# A nanobody against a Lysinibacillus tetratricopeptide repeat protein

The starting design was a 123-residue nanobody set against a largely helical patch of a Lysinibacillus tetratricopeptide repeat protein. The structures and binding effects described here, however reasonable they seem, were computed and not measured.

Target sequence: MKNKAIDTMISGLKEPLTDLEKSSAFIYIGQLYVDLKEYNKASEYFHKGLKIVEHQEFYFSPNFSKIIKIFIKNEELEKATYWLENFKRRIPFDKKFSKTR

Starting nanobody: QVQLQESGGGLVQAGGSLRLSCTTSGLTFSDYGGSWFRQAPGEEREFVGAIGASGRKTDYADSVKGRFTISRDNAKNTFYLQMNSLKTEDTAVYYCAALSTYYDELDGDGLYWGQGTQVTVSS

Co-folded model of the target and the binder:
Amino acid sequence: MKNKAIDTMISGLKEPLTDLEKSSAFIYIGQLYVDLKEYNKASEYFHKGLKIVEHQEFYFSPNFSKIIKIFIKNEELEKATYWLENFKRRIPFDKKFSKTR
Amino acid sequence: QVQLQESGGGLVQAGGSLRLSCTTSGLTFSDYGGSWFRQAPGEEREFVGAIGASGRKTDYADSVKGRFTISRDNAKNTFYLQMNSLKTEDTAVYYCAALSTYYDELDGDGLYWGQGTQVTVSS
Repeated sequence: MKNKAIDTMISGLKEPLTDLEKSSAFIYIGQLYVDLKEYNKASEYFHKGLKIVEHQEFYFSPNFSKIIKIFIKNEELEKATYWLENFKRRIPFDKKFSKTR
Repeated sequence: QVQLQESGGGLVQAGGSLRLSCTTSGLTFSDYGGSWFRQAPGEEREFVGAIGASGRKTDYADSVKGRFTISRDNAKNTFYLQMNSLKTEDTAVYYCAALSTYYDELDGDGLYWGQGTQVTVSS
């Protein structure tokens, strides 16, 4: 079921999507890989999703703390540090980013 | 109060070696992974390498693999960066960082930075 959902989401990425829509799709795929306990794949999709919009404004999501936990669980300190610093810089736009500190 | 203090920077000729230290206080050291970053003038901060809290997993930027070695000494609450075969392009301010393995369980921040130490490699 979750592998079929992943395949469907990947196929949908061939459609013309905004950067925010592509980012959301990658993050959702990452969450499905967490549920499958495929943490390396989850990490790759989370990073790809966030990279698409890294220079754009976006609102905080509780999922961002969970994403950091996955980077830490994988011992990917580079990614964890990179995204914590990125989220910290967004606090003036959305104060809820202080929750990832 | 958590503090990270880098030391060991300085001027060295190309081909030489330096060892950087990052001494920590105010944290339970065994709960933190460590990493090194560097920033040259006019450039973005760049990842150099990282060591997990257990000390078993290390990771390095491609530009430093085989030349730099990260280690940790839990008895001294210190992370190290051994830099060998230095090149002029290694010239930068080097920063250490400590990241908690118990993210979300902390009353404070999970990520702490040092103030940086200058490394200058002359030709």

Residues are numbered sequentially along each chain, not by an antibody scheme. The binder's CDR3 lay across the target's Ser65, Ile68, Lys69, Ile72 and Leu84 and reached Thr100 and Arg101. Its CDR2 met target residues Asn74 to Glu78, while framework residues Phe37, Phe47 and Trp113 covered the target's Glu78, Thr81 and Glu85. Each step mutated the binder and was compared with the baseline, the best design up to that point.

## The CDR loops and the target's polar rim

Step 1 combined Lys57Gln with Asp104Ser and was computed to be strongly unfavorable. In CDR2, Lys57 had hydrogen-bonded to the backbone of target Asn74 and rested against Glu75, while Asp104 in CDR3 had formed a salt bridge with target Lys69. Both charges were removed, and the variant could not be placed reliably, so neither mutation could be blamed alone.

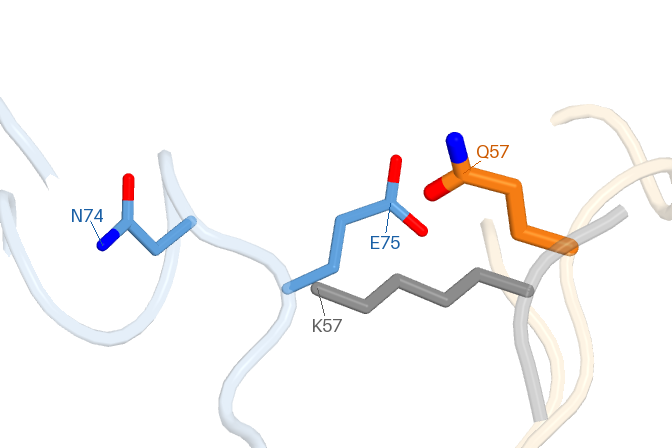
Lys57Gln near Asn74 and Glu75, with the old side chain gray, the new one orange and target residues blue. Dashes in these pictures mark polar contacts in a single prediction; only those that persist from model to model count as bonds in the text.

Step 2, Gly33Ser, was predicted to bind much more weakly. This CDR1 glycine had only grazed target Leu77, and serine left the pose uncertain. The site may lack room for a side chain.

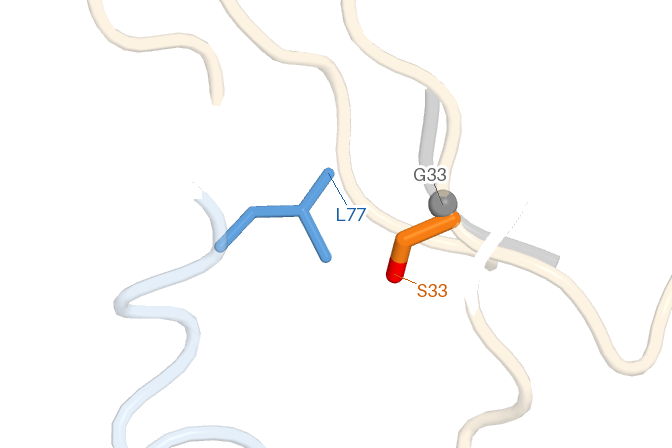
Gly33Ser beside target Leu77.

In step 3, Tyr103Arg with Asp109Tyr came out far behind in the prediction. Tyr103 of CDR3 had nestled among target Ser65, Ile68, Ile72, Leu84 and Thr100, hydrogen-bonding to the Thr100 backbone, and Asp109 had paired with target Arg101. No dependable pose emerged. Putting a charge in a mostly nonpolar site and breaking a salt bridge could each have contributed.

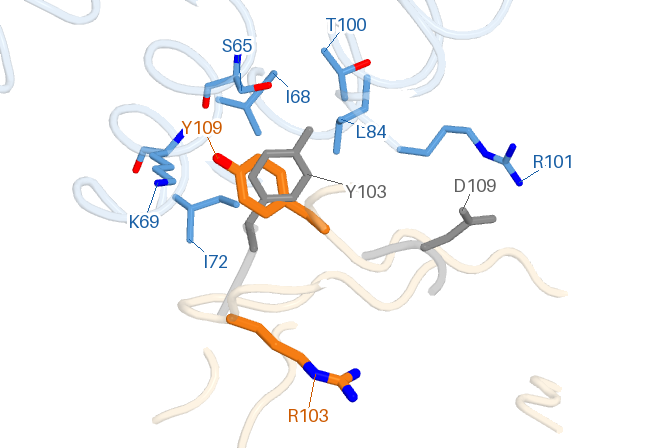
Tyr103Arg and Asp109Tyr laid onto the earlier pose, with target residues including Ile68, Ile72, Leu84 and Arg101.

With Asp104Ala in step 4, predicted binding was sharply reduced. Alanine could not replace the salt bridge to target Lys69, and the complex became uncertain. This suggested that the position needed polar interactions that a methyl group cannot supply.

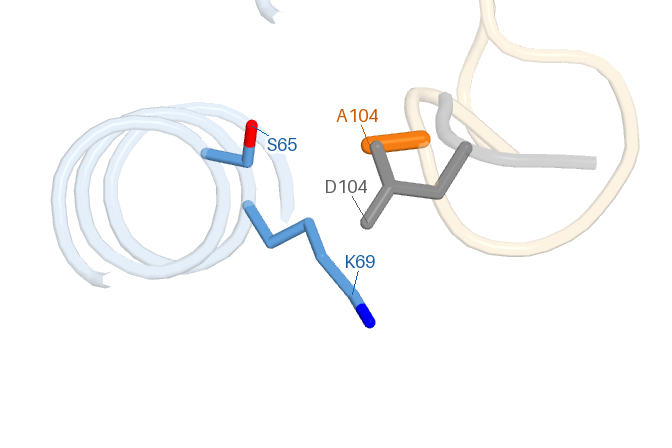
Asp104Ala near target Ser65 and Lys69.

Step 5, Gly108Pro, was predicted to be very damaging. The CDR3 glycine had just brushed target Arg101, and the variant had no trustworthy placement. Proline restricts the backbone, so it may have distorted the loop next to Asp109.

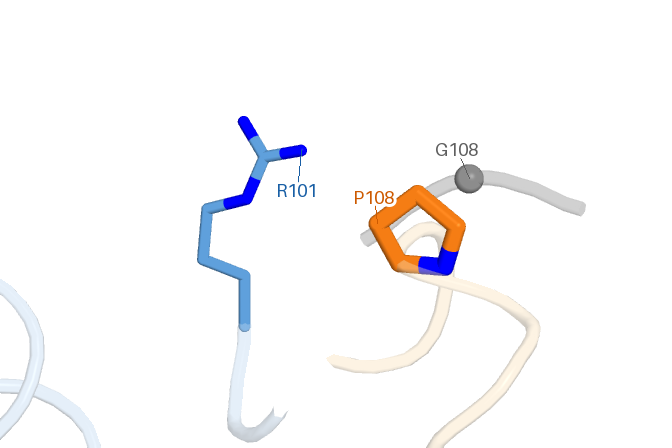
Gly108Pro near target Arg101.

Step 6 paired Gly33Gln with Lys57Arg, and the result was computed to be highly unfavorable. The light contact of Gly33 with target Leu77 and the bond from Lys57 to target Asn74 gave way to an unresolved pose. Arginine kept the charge but changed its shape, and glutamine may have crowded position 33. Their effects could not be separated.

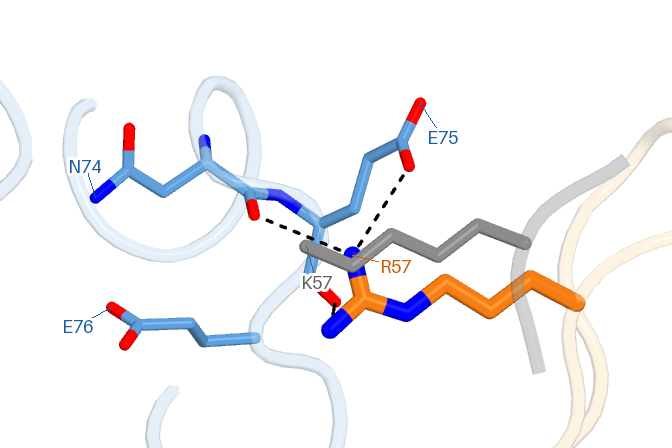
Lys57Arg with target Asn74, Glu75 and Glu76.

Step 7 introduced Lys57Tyr alone, which was predicted to bind far more weakly and gave no clear binding arrangement. A rigid, neutral ring probably could not imitate lysine's flexible reach to the target's Asn74 backbone or its charge beside Glu75.

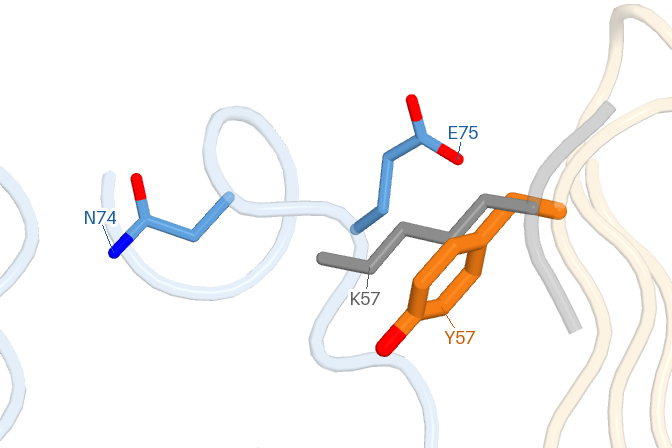
Lys57Tyr beside target Asn74 and Glu75.

## CDR3 and the helical face

Step 8, Tyr102His, was predicted to be advantageous and became the baseline. Neither side chain at this CDR3 position made lasting contact with the target, so direct contacts did not explain the gain. In the new model, binder Glu105 formed a salt bridge with target Lys69, which Asp104 now merely leaned against.

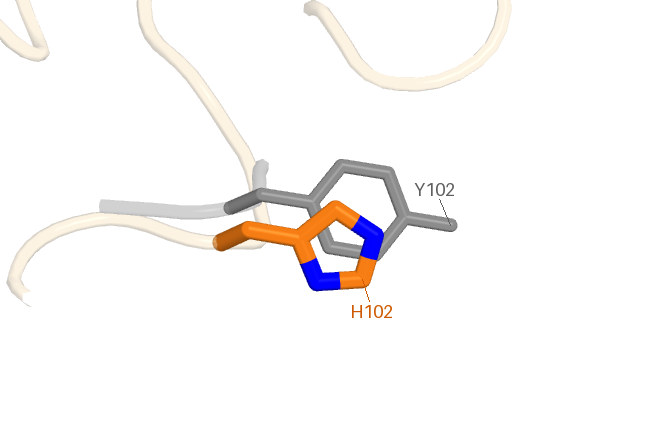
Tyr102His, with no target residue close enough to be drawn.

Step 9 joined Glu105Phe to Leu111Lys, and predicted binding was greatly reduced. Glu105 had paired with target Lys69, while Leu111, also in CDR3, had covered target Thr81 and Leu84. The pose became unreliable, possibly through the lost salt bridge, the new charge against a nonpolar surface, or both.

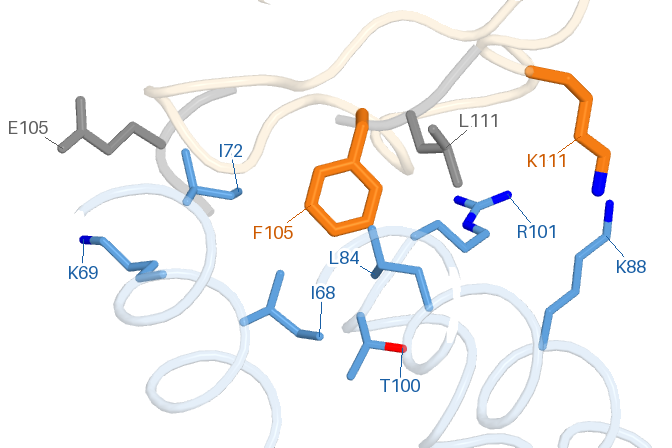
Glu105Phe and Leu111Lys laid onto the earlier pose, with target residues including Lys69, Leu84 and Arg101.

In step 10, Leu99Val came out well behind in the prediction. Leu99 of CDR3 had rested on target Ile72, and the valine variant could not be positioned with confidence. Valine is also hydrophobic but shorter, and may have fitted poorly with the rest of the loop as it then stood.

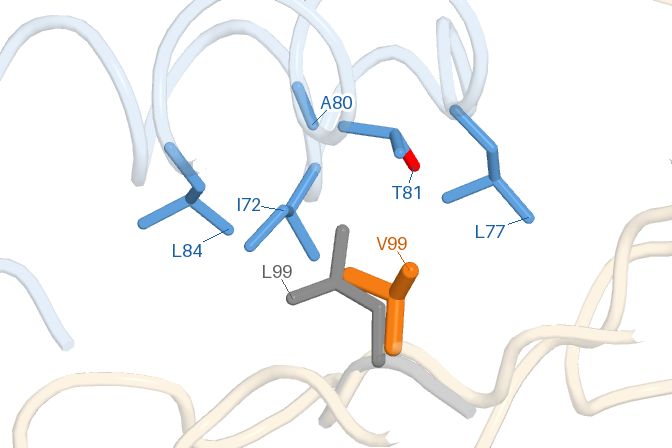
Leu99Val among target Ile72, Leu77, Ala80, Thr81 and Leu84.

Step 11, Asp104Tyr, was computed to be very unfavorable. Aspartate had lain against target Lys69, whereas tyrosine yielded no settled complex. Its bulky ring may have been unable to bring a polar group to a suitable partner.

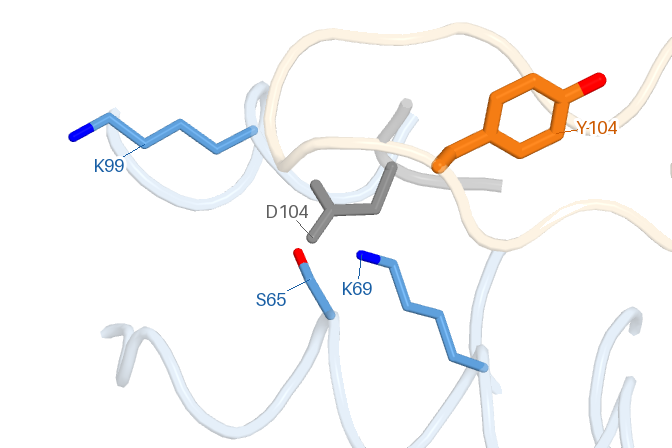
Asp104Tyr near target Ser65, Lys69 and Lys99.

Step 12 combined Ile51Thr with Leu111Lys and was predicted to be severely damaging. Ile51 in CDR2 had only skimmed target Leu77, while Leu111 had lain on target Thr81 and Leu84. Again the pose was uncertain. Lys111 was common to this step and step 9, making it a suspect, though it was never tested alone.

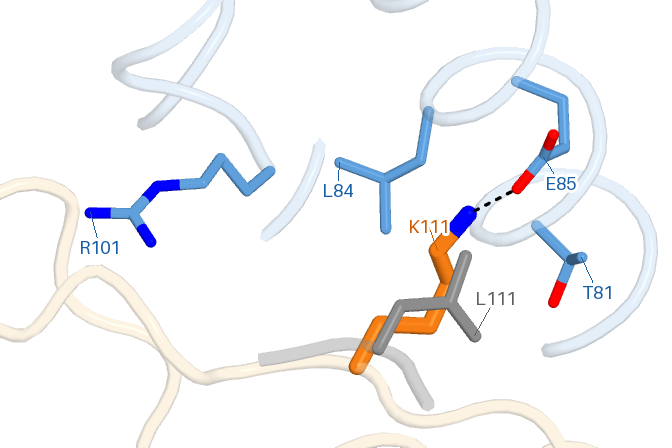
Leu111Lys near target Thr81, Leu84, Glu85 and Arg101.

In step 13, Leu99Val together with Asp104Gln improved predicted binding, and both were carried forward. Position 99 shifted its contact from target Ile72 to Leu77. Position 104 traded its contact with target Lys69 for hydrogen bonds to Ser65 and to the backbones of Lys99 and Arg101. Glutamine is longer than aspartate and can both donate and accept hydrogen bonds, which plausibly let it link these separate stretches of the target.

Because Leu99Val alone had fared badly on the same baseline, Gln104 made the difference between those two variants. Whether glutamine needed the valine remained untested.

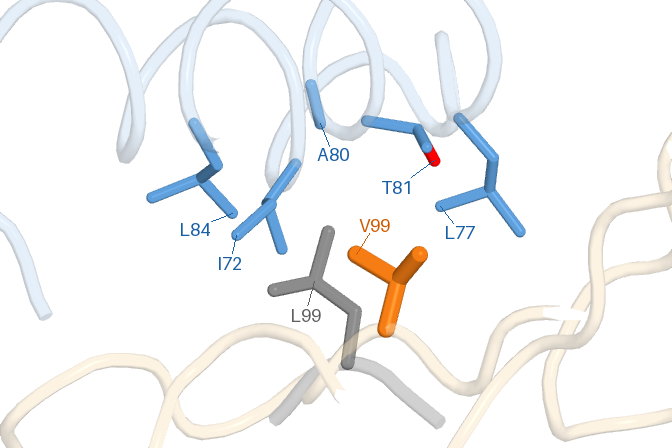
Leu99Val with target Ile72, Leu77, Ala80, Thr81 and Leu84.

Step 14, Asp109Tyr on its own, was predicted to bind much more weakly. Asp109 had sat against target Arg101, and no firm pose was found with tyrosine. A small acidic side chain probably complemented the arginine better than a large neutral one.

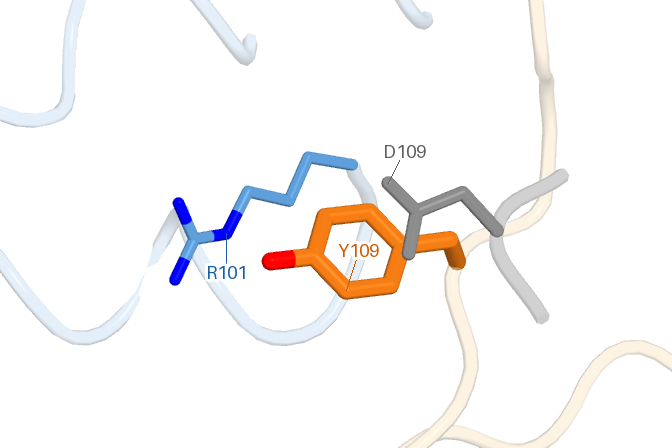
Asp109Tyr beside target Arg101.

Step 15, Ser100Tyr, fell far behind in the prediction. This CDR3 serine had made only glancing contact with target Ile72, yet its replacement left the complex ill defined. That contact explained little, although the larger ring may have disturbed the loop itself.

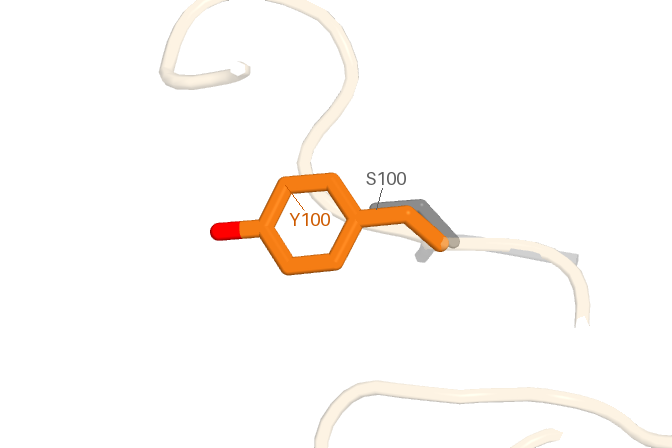
Ser100Tyr, with no target residue near enough to be drawn.

With Leu111Gly in step 16, predicted binding was heavily reduced. Leucine had spanned target Thr81, Leu84 and Glu85, and without it the binder had no reliable placement. Glycine presumably left that surface uncovered and may also have loosened CDR3.

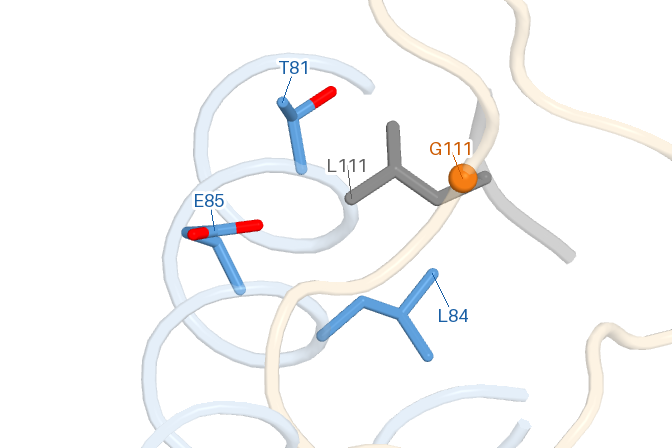
Leu111Gly laid onto the earlier pose, with target Thr81, Leu84 and Glu85.

## CDR1 and the hydrophobic patch

Step 17, Gly34Tyr, was computed to be favorable and entered the baseline. This CDR1 position made only marginal contact with target Leu77, both before and after. The ring may have supported the binder's own loops, but its contacts with the target did not account for the result.

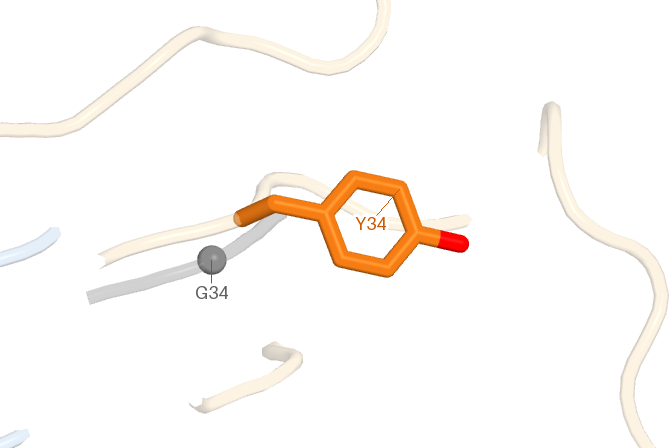
Gly34Tyr, with no target residue within drawing range.

Step 18 combined Tyr34Gly with Tyr103Phe and was predicted to be markedly damaging. Position 34 still only grazed target Leu77. Phe103 kept tyrosine's contacts with target Ser65, Ile68, Lys69, Ile72, Leu84 and Thr100 but, lacking a hydroxyl, lost the hydrogen bond to the Thr100 backbone. Binder Gln104 also lost its bond to the target's Arg101 backbone, and binder Asp59 came close to the like-charged target Glu78. The missing hydroxyl probably mattered, but the step also undid a favorable mutation, so the loss could not be assigned to it alone.

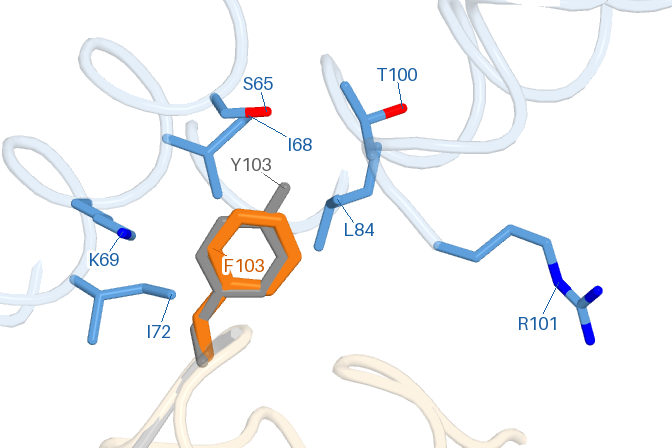
Tyr103Phe with target residues including Ile68, Ile72, Leu84 and Thr100.

## The whole interface

The best design was the one from step 17, carrying Gly34Tyr, Leu99Val, Tyr102His and Asp104Gln. It came out far ahead of the start in the prediction, with a confidently modelled interface.

Final nanobody: QVQLQESGGGLVQAGGSLRLSCTTSGLTFSDYGYSWFRQAPGEEREFVGAIGASGRKTDYADSVKGRFTISRDNAKNTFYLQMNSLKTEDTAVYYCAAVSTHYQELDGDGLYWGQGTQVTVSS

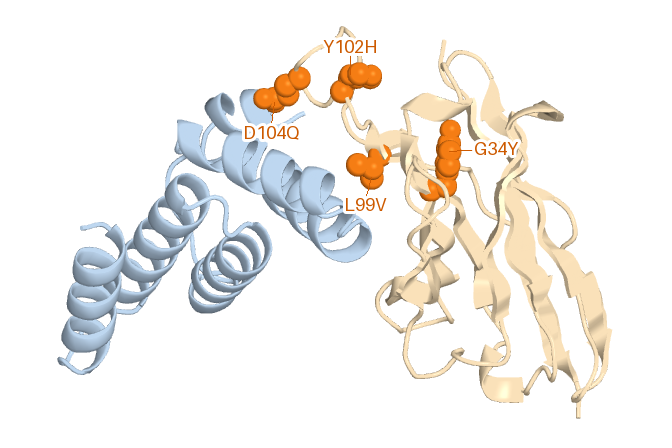
The final complex, with the target pale blue, the binder pale orange and side chains that differ from the start as orange spheres.

Against this target, the predictions favored hydrophobic cover edged by well-placed polar groups. Binder position 103 suited a tyrosine, with its ring among target Ile68, Ile72 and Leu84 and a hydrogen bond to the Thr100 backbone. Leu111 covered target Thr81, Leu84 and Glu85, and Val99 met target Ile72 and Leu77, though valine was favored only alongside Gln104. The framework's aromatic Phe37, Phe47 and Trp113 completed the surface but were never varied.

At the edges, the predictions favored glutamine at binder position 104 for target Ser65 and the Lys99 and Arg101 backbones, aspartate at 109 for a salt bridge to target Arg101, and lysine at 57 for target Asn74 and Glu75. Tyr34 and His102 were favored despite little or no contact. The changes to avoid were tyrosine at 57, 100, 104 or 109, alanine at 104, serine at 33, proline at 108 and glycine at 111. Positive charges at 103 and 111 also looked unpromising, although they were tried only in combination with other mutations.